Designing a minibinder against a Gordonia AFG1/ZapE family ATPase

The target was an AFG1/ZapE family ATPase from Gordonia.

Target sequence: MPPSGRVSETTQTVGLTVRGRRFEVHSERDGCLQASFAHLCDAPVSTIEYLTWARMYPRWTITDVPTFDVADEEAQQRFINLVDILVDEDIAVTFTSPHSLPDFCAAATASRPDAFRMTSRLRLIRSTP

Starting binder sequence: PPPFVELDIAKIEKMTEEDIERYKEALLREWGGGFSEEEMKIFLRELDEFFGKRIRRLRAAAQ

A model of the two together, with the target as the first chain:
């Protein structure tokens, strides 16, 4: 029986509402949108939501990014669209993943060759002098 | 471990055009050796679009 005291909410989701639709993320604390790949890409999120949130949250952290071979085609396409928007809107984004960037990029283009443009964008922004 | 991708727009906006050229050369050295001919064309196009956008923004901000 857990006490009525402080219970960690760190693993719970926070609901965001866009045009009456609800979406789950980890946190929106301090102008930073924290969400997993699954939150953003395994749910029916559209470019409308990505643009809306890009204009509300200047910083994003996107966690648990898998290789494309374990993501379905709709999730792959959502991630491609997401990267385009984040780069075009100049969002300060951090991706975390158990995989290296070279391994992610190789798996993405092996899964679908049209992913190479998105992987090129990730390569361009990875190492700033 | 460090994140595998991090976008730092503020750092790029501080670069001169000469800094940007040096950075483009470093990116090609780091990544370009493994690309097919078609992949290199795509990569070069994305490189030109990305830094062209940044150079235009930097010039606009300087006025």

All structures and binding outcomes here were computed predictions, and none was measured in an experiment.

In round 1, our calculations indicated that P3I/L27F disfavored complex formation, so the starting design remained the current lead. In the binder's opening loop, P3 had rested on target T94, whereas isoleucine only grazed F95 and T96. The larger F27 in binder helix 2 reached beyond target L124 to R123 and S127, but binder E30 lost its salt bridge to target R126. The ring may have crowded its neighbors.

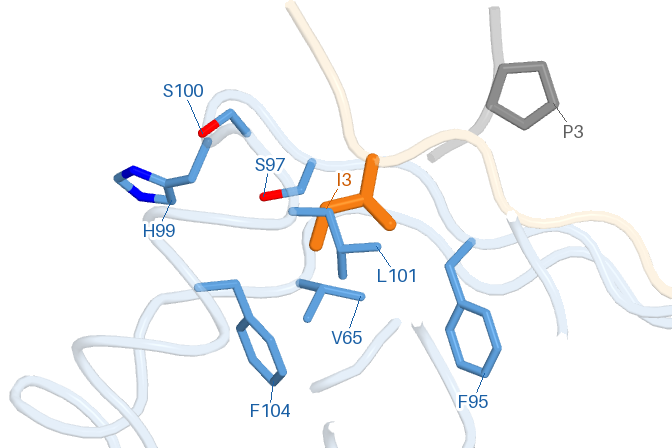
P3I near target F95 and S97, with the old binder laid onto the new pose, the old side chain gray, the new one orange and target residues blue. Dashes in these pictures mark polar contacts in a single prediction; the text follows the consensus of the predictions, so the two can differ.

In round 2, I9P/E39Q was predicted to strengthen binding, and the variant became the current lead. In binder helix 1, proline extended the contact with target D90 to I91 and A92. In helix 3, Q39 lay against target F116, as glutamate had. A closer fit of the compact proline ring could explain the gain, although the swaps were not separated.

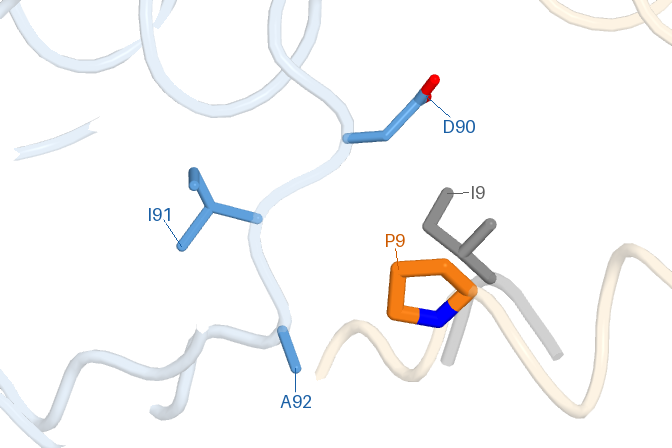
I9P beside target D90, I91 and A92.

Round 3 brought E6Q/E46Y, which read as a large loss in predicted affinity and was dropped. E6 in the binder's strand had only brushed the target, while E46 in helix 3 had formed salt bridges with target R117 and R121. The variant could not be placed confidently, so there were no new contacts to explain the loss.

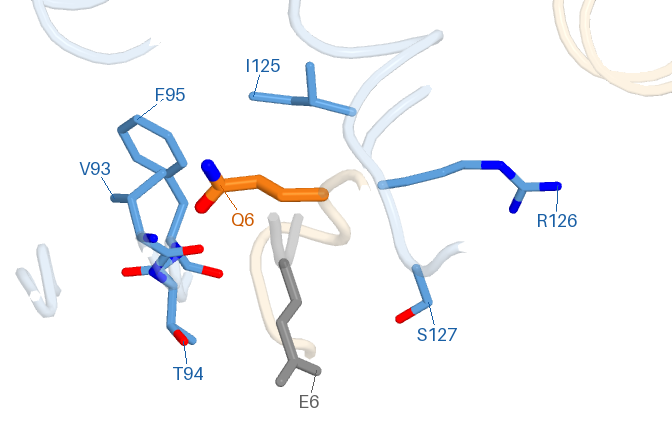
E6Q near target V93, T94 and R126, with the variant laid onto the earlier design's pose.

In round 4, modelled affinity after L7Y stood above that of the current lead, and the swap was kept. This binder strand position retained its backbone hydrogen bond to target V93 and its packing against V93 and I125, while adding target I91 and T128. The larger aromatic side chain probably filled space that leucine could not reach.

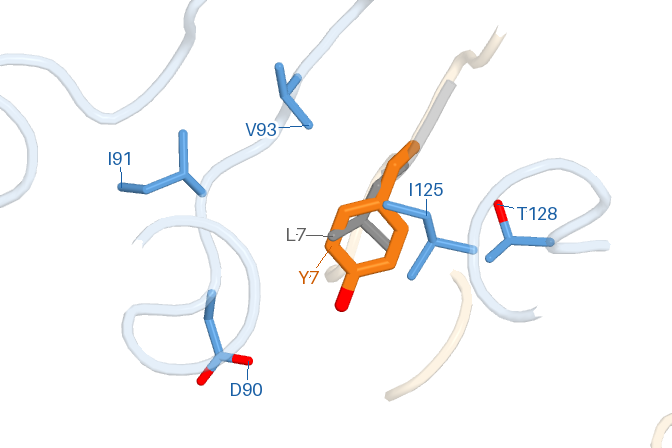
L7Y among target I91, V93, I125 and T128.

In round 5, the P9R/E46D variant was severely impaired in predicted binding and was set aside. Binder R9 gained a salt bridge to target D90 but gave up proline's contacts with I91 and A92. The shorter binder D46 still paired with target R117 and hydrogen-bonded to S120, but no longer reached R121. Either swap could have been responsible.

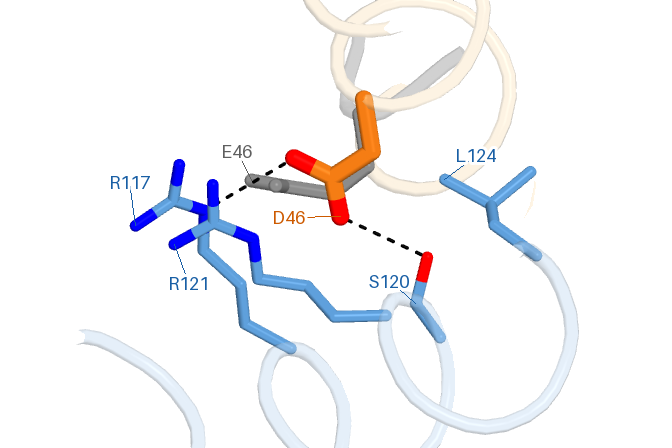
E46D facing target R117, S120 and R121.

With E6V/I12V/Y23R/L47M in place in round 6, the binder was expected to bind better, and all four swaps were carried forward. Binder V6 formed backbone hydrogen bonding with target S127, which may have secured the strand. Binder V12 lost contact with target T128, R23 bonded to the target backbone at R126 instead of L124, S127 and T128, and M47 stayed against target L124. No single swap could be credited.

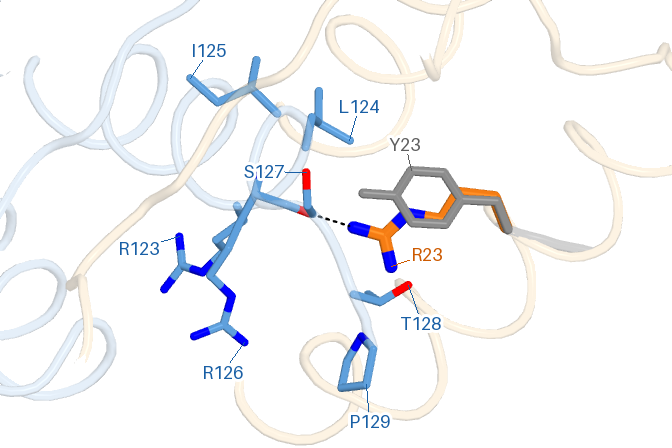
Y23R alongside the target stretch from R123 to P129.

In round 7, calculations indicated that E30K/R57T was roughly neutral toward complex formation, and it was not adopted. Reversing the charge at binder position 30 removed the salt bridge to target R126, suggesting that this pair was dispensable. Neither side chain at binder position 57 held a lasting contact.

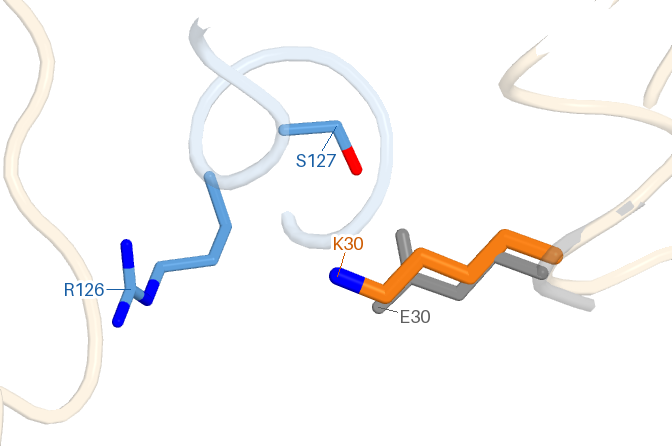
E30K near target R126 and S127.

In round 8, V6E/Y7F/R23Y/W31F weakened predicted binding and was discarded. Binder positions 6 and 23 returned to their starting residues and changed backbone partners. Lacking a hydroxyl, binder F7 lost the hydrogen bond to target D90. In binder helix 2, the smaller F31 touched target R123 and R126 but left L101 and P102. Either aromatic swap might have contributed.

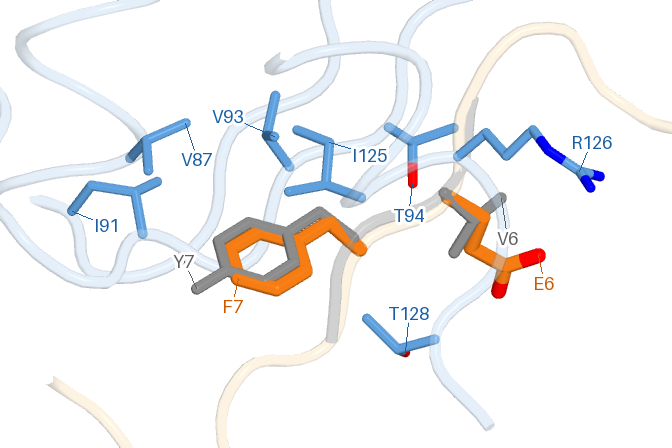
Y7F and V6E near target V93, I125, R126 and T128.

Round 9 tried F43A, which the calculations read as a loss in affinity, so the lead stood. From binder helix 3, F43 had covered target F116, S120, R123 and L124, whereas alanine reached only F116. This lone swap suggested that a large hydrophobic side chain was needed to span that face of the target helix.

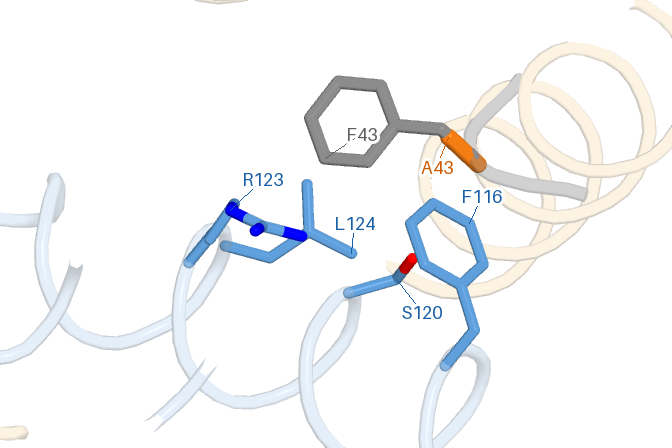
F43A opposite target F116, S120, R123 and L124.

In round 10, computed affinity after P3H/V5Y/E30D/F43Y fell far below that of the current lead, which was retained. Binder H3 settled against target T94 and T96, Y5 traded target L101 for L122, and D30 lost the bridge to target R126. Binder Y43 slipped off target F116. Extra bulk and polar hydroxyls may have suited these hydrophobic sites poorly.

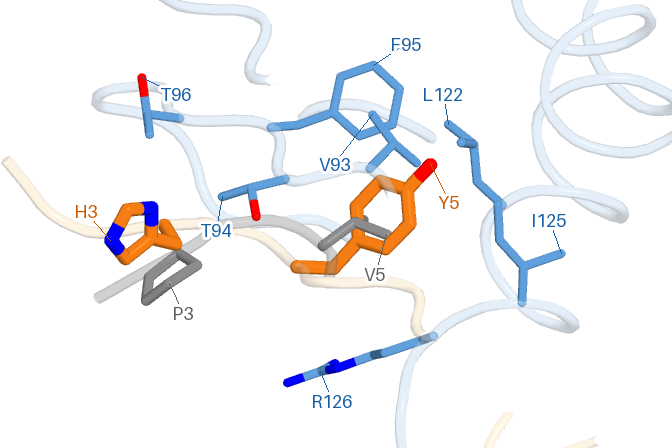
V5Y and P3H near target T94, F95, T96 and L122.

In round 11, the F4Q/V6N/Y7M/D8L variant was greatly impaired in modelled binding and was rejected. F4 in the binder's strand had made a backbone hydrogen bond to target F95 and nestled into a broad patch including L101 and F104. Polar glutamine kept only target T96. Binder N6 lost its bonding to target S127, M7 lost target D90 and I91, and L8 made only glancing contact. The strand appeared to loosen at several points together.

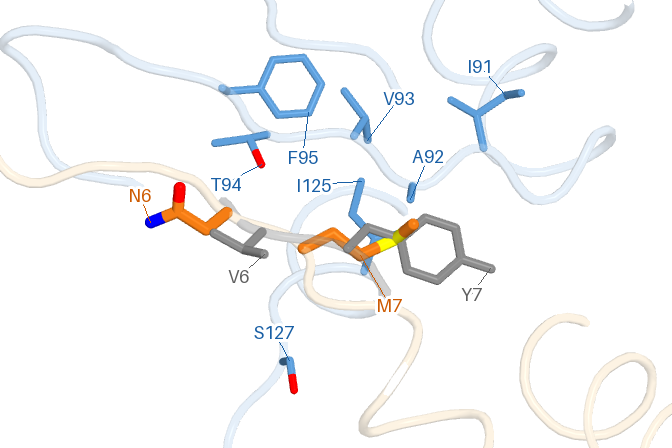
Y7M and V6N near target I91, V93, I125 and S127.

With L27F/W31P in round 12, the binder was expected to bind worse, and neither swap was kept. Binder F27 gained packing against target L124 and S127, but P31 held none of tryptophan's contacts with target L101, P102 and R123. Proline, which lacks a backbone NH, might also have disturbed helix 2.

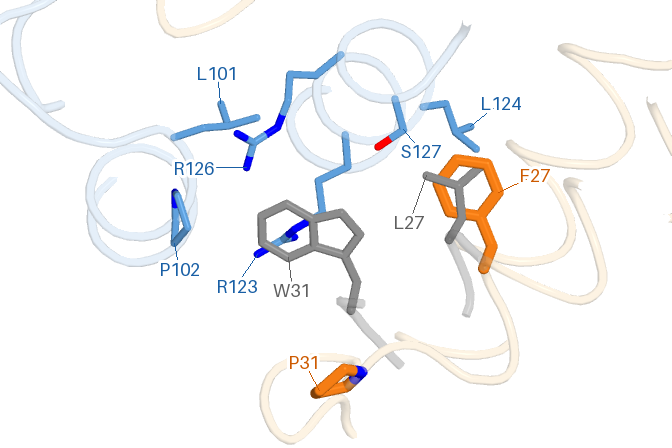
L27F and W31P with target L101, P102, R123 and L124.

In round 13, our calculations indicated that P3Y/Y7L/W31Q/M47L strongly disfavored complex formation, leaving the lead in place. Binder L7 undid the gain of round 4, losing target D90 and I91. Binder Q31 hydrogen-bonded to target R123 but abandoned L101 and P102. Binder Y3 touched target T94 and L47 kept target L124, so positions 7 and 31 seemed the likelier causes.

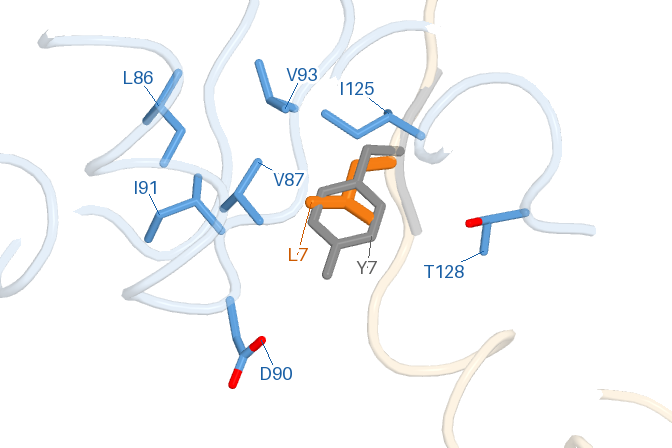
Y7L among target D90, I91, V93 and I125.

In round 14, P3D/Q39E left predicted binding about the same and was not carried forward. Binder D3 leaned on target T94, and E39 met target F116 just as glutamine had. Both positions appeared to tolerate a negative charge, which also hinted that proline had mattered more than glutamine in round 2.

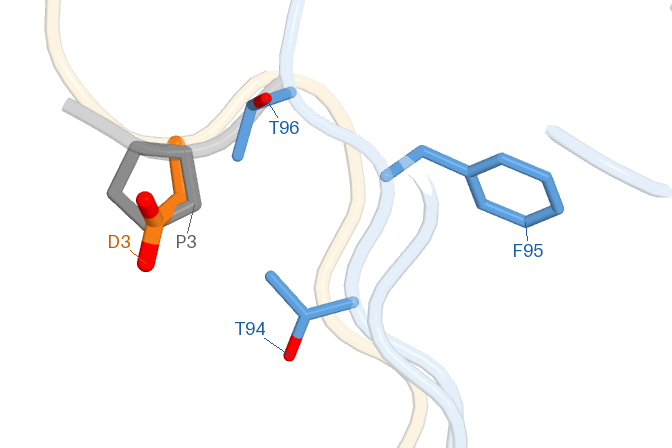
P3D beside target T94, F95 and T96.

Round 15 introduced V6I/W31F, which came out as a loss in computed affinity and was dropped. Binder I6 lost the backbone bonding to target S127, and F31 again failed to reach target L101 and P102. Binder Y7 also lost its hydrogen bond to target D90. Even conservative swaps had apparently altered the fit.

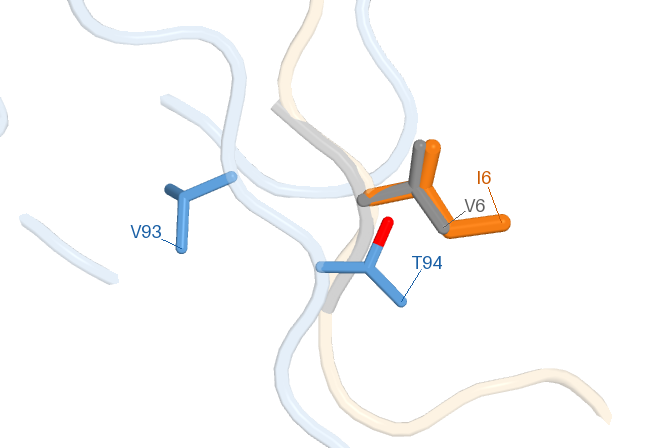
V6I next to target V93 and T94.

In round 16, predicted affinity after E46L/F50Y stood about level with that of the current lead, which stayed. In binder helix 3, Y50 preserved phenylalanine's packing with target V87, L124 and I125. Binder L46 gave up its salt bridges but still lay against target R117. Unless Y50 compensated, those bridges were not essential, and their loss alone could not explain rounds 3 and 5.

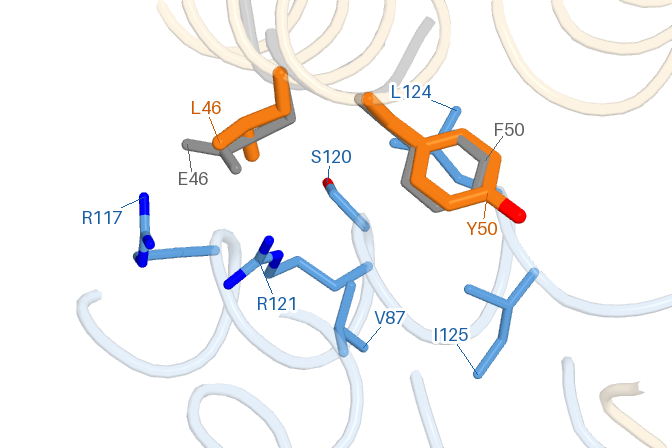
E46L and F50Y with target V87, R117, R121, L124 and I125.

In round 17, the L27Q/F43L/E46D/F51E variant was sharply impaired in predicted binding and was discarded. Binder Q27 gained a hydrogen bond to the backbone of target R123, but L43 merely skimmed target F116 and S120, and D46 lost target R121. Binder F51 had hardly met the target, so any harm from a charge there may have come through the binder's own fold.

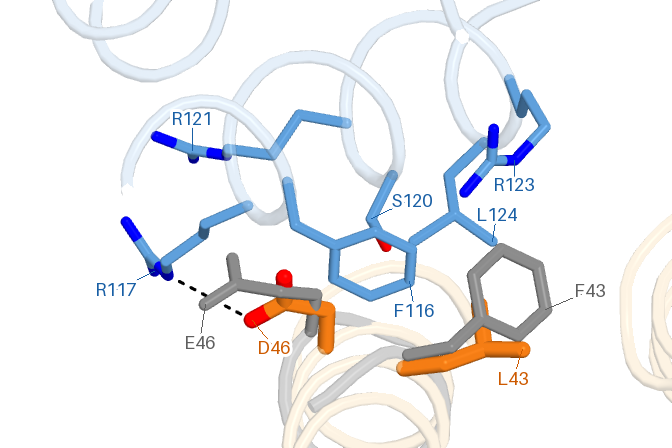
E46D and F43L facing target F116, R117, S120 and R121.

With I42Y alone in round 18, the binder was expected to bind worse, and the swap was not kept. In binder helix 3, I42 had contacted both target F116 and R117, while tyrosine retained only F116. The compact branched side chain probably fitted there better than a long ring.

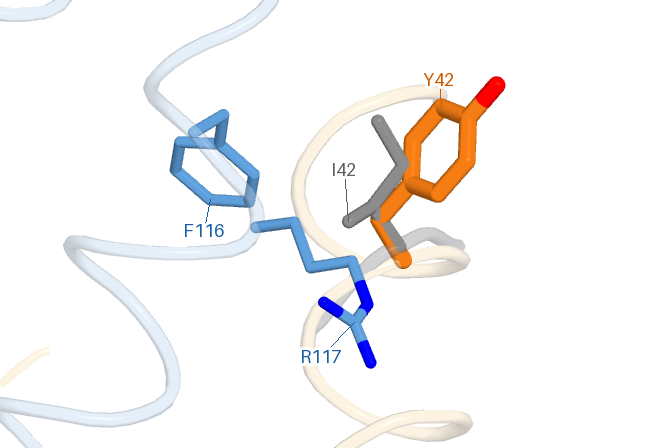
I42Y beside target F116 and R117.

The best design overall was the lead from round 6, carrying E6V/L7Y/I9P/I12V/Y23R/E39Q/L47M. It was predicted to bind far better than the starting design, with a confidently modelled interface.

Final binder sequence: PPPFVVYDPAKVEKMTEEDIERRKEALLREWGGGFSEEQMKIFLREMDEFFGKRIRRLRAAAQ

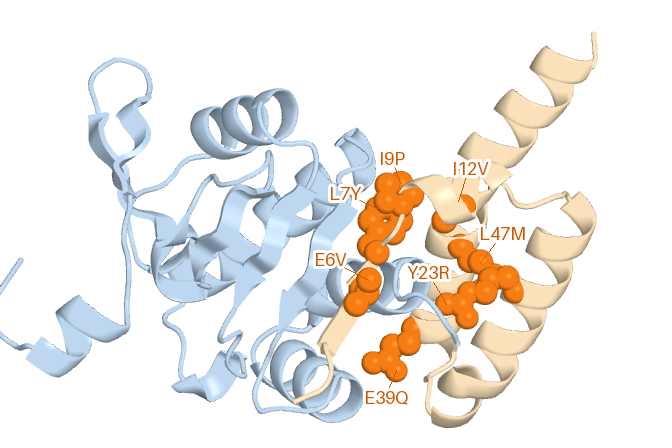
The whole final complex, with the target pale blue, the binder pale orange and side chains that differ from the start as orange spheres.

The predictions favored a binder strand that paired its backbone with target V93, F95 and S127. Along it they favored F4 against the target's L101 and F104 patch, valines at positions 5 and 6, and Y7 reaching target D90 and I91, followed by a compact P9. Of these, only Y7 was supported by a lone swap.

On the binder's helices, the predictions favored a branched I42 and a large hydrophobic F43 against the target helix bearing F116, each supported by a lone swap. They also favored W31 spanning target L101, P102 and R123: every variant that replaced it fared worse, though always alongside other swaps. Binder position 46 accepted glutamate, or leucine when paired with Y50, and position 50 was aromatic throughout. Charge seemed to matter little at binder positions 30 and 39.

The changes to avoid, on these predictions, were shrinking the binder's aromatics at positions 4, 7, 31 and 43 and placing tyrosine at 42. Less certainly, they also included phenylalanine at 27 and aspartate or tyrosine at 46. Overall, the predictions favored well-fitted packing and backbone pairing more consistently than salt bridges.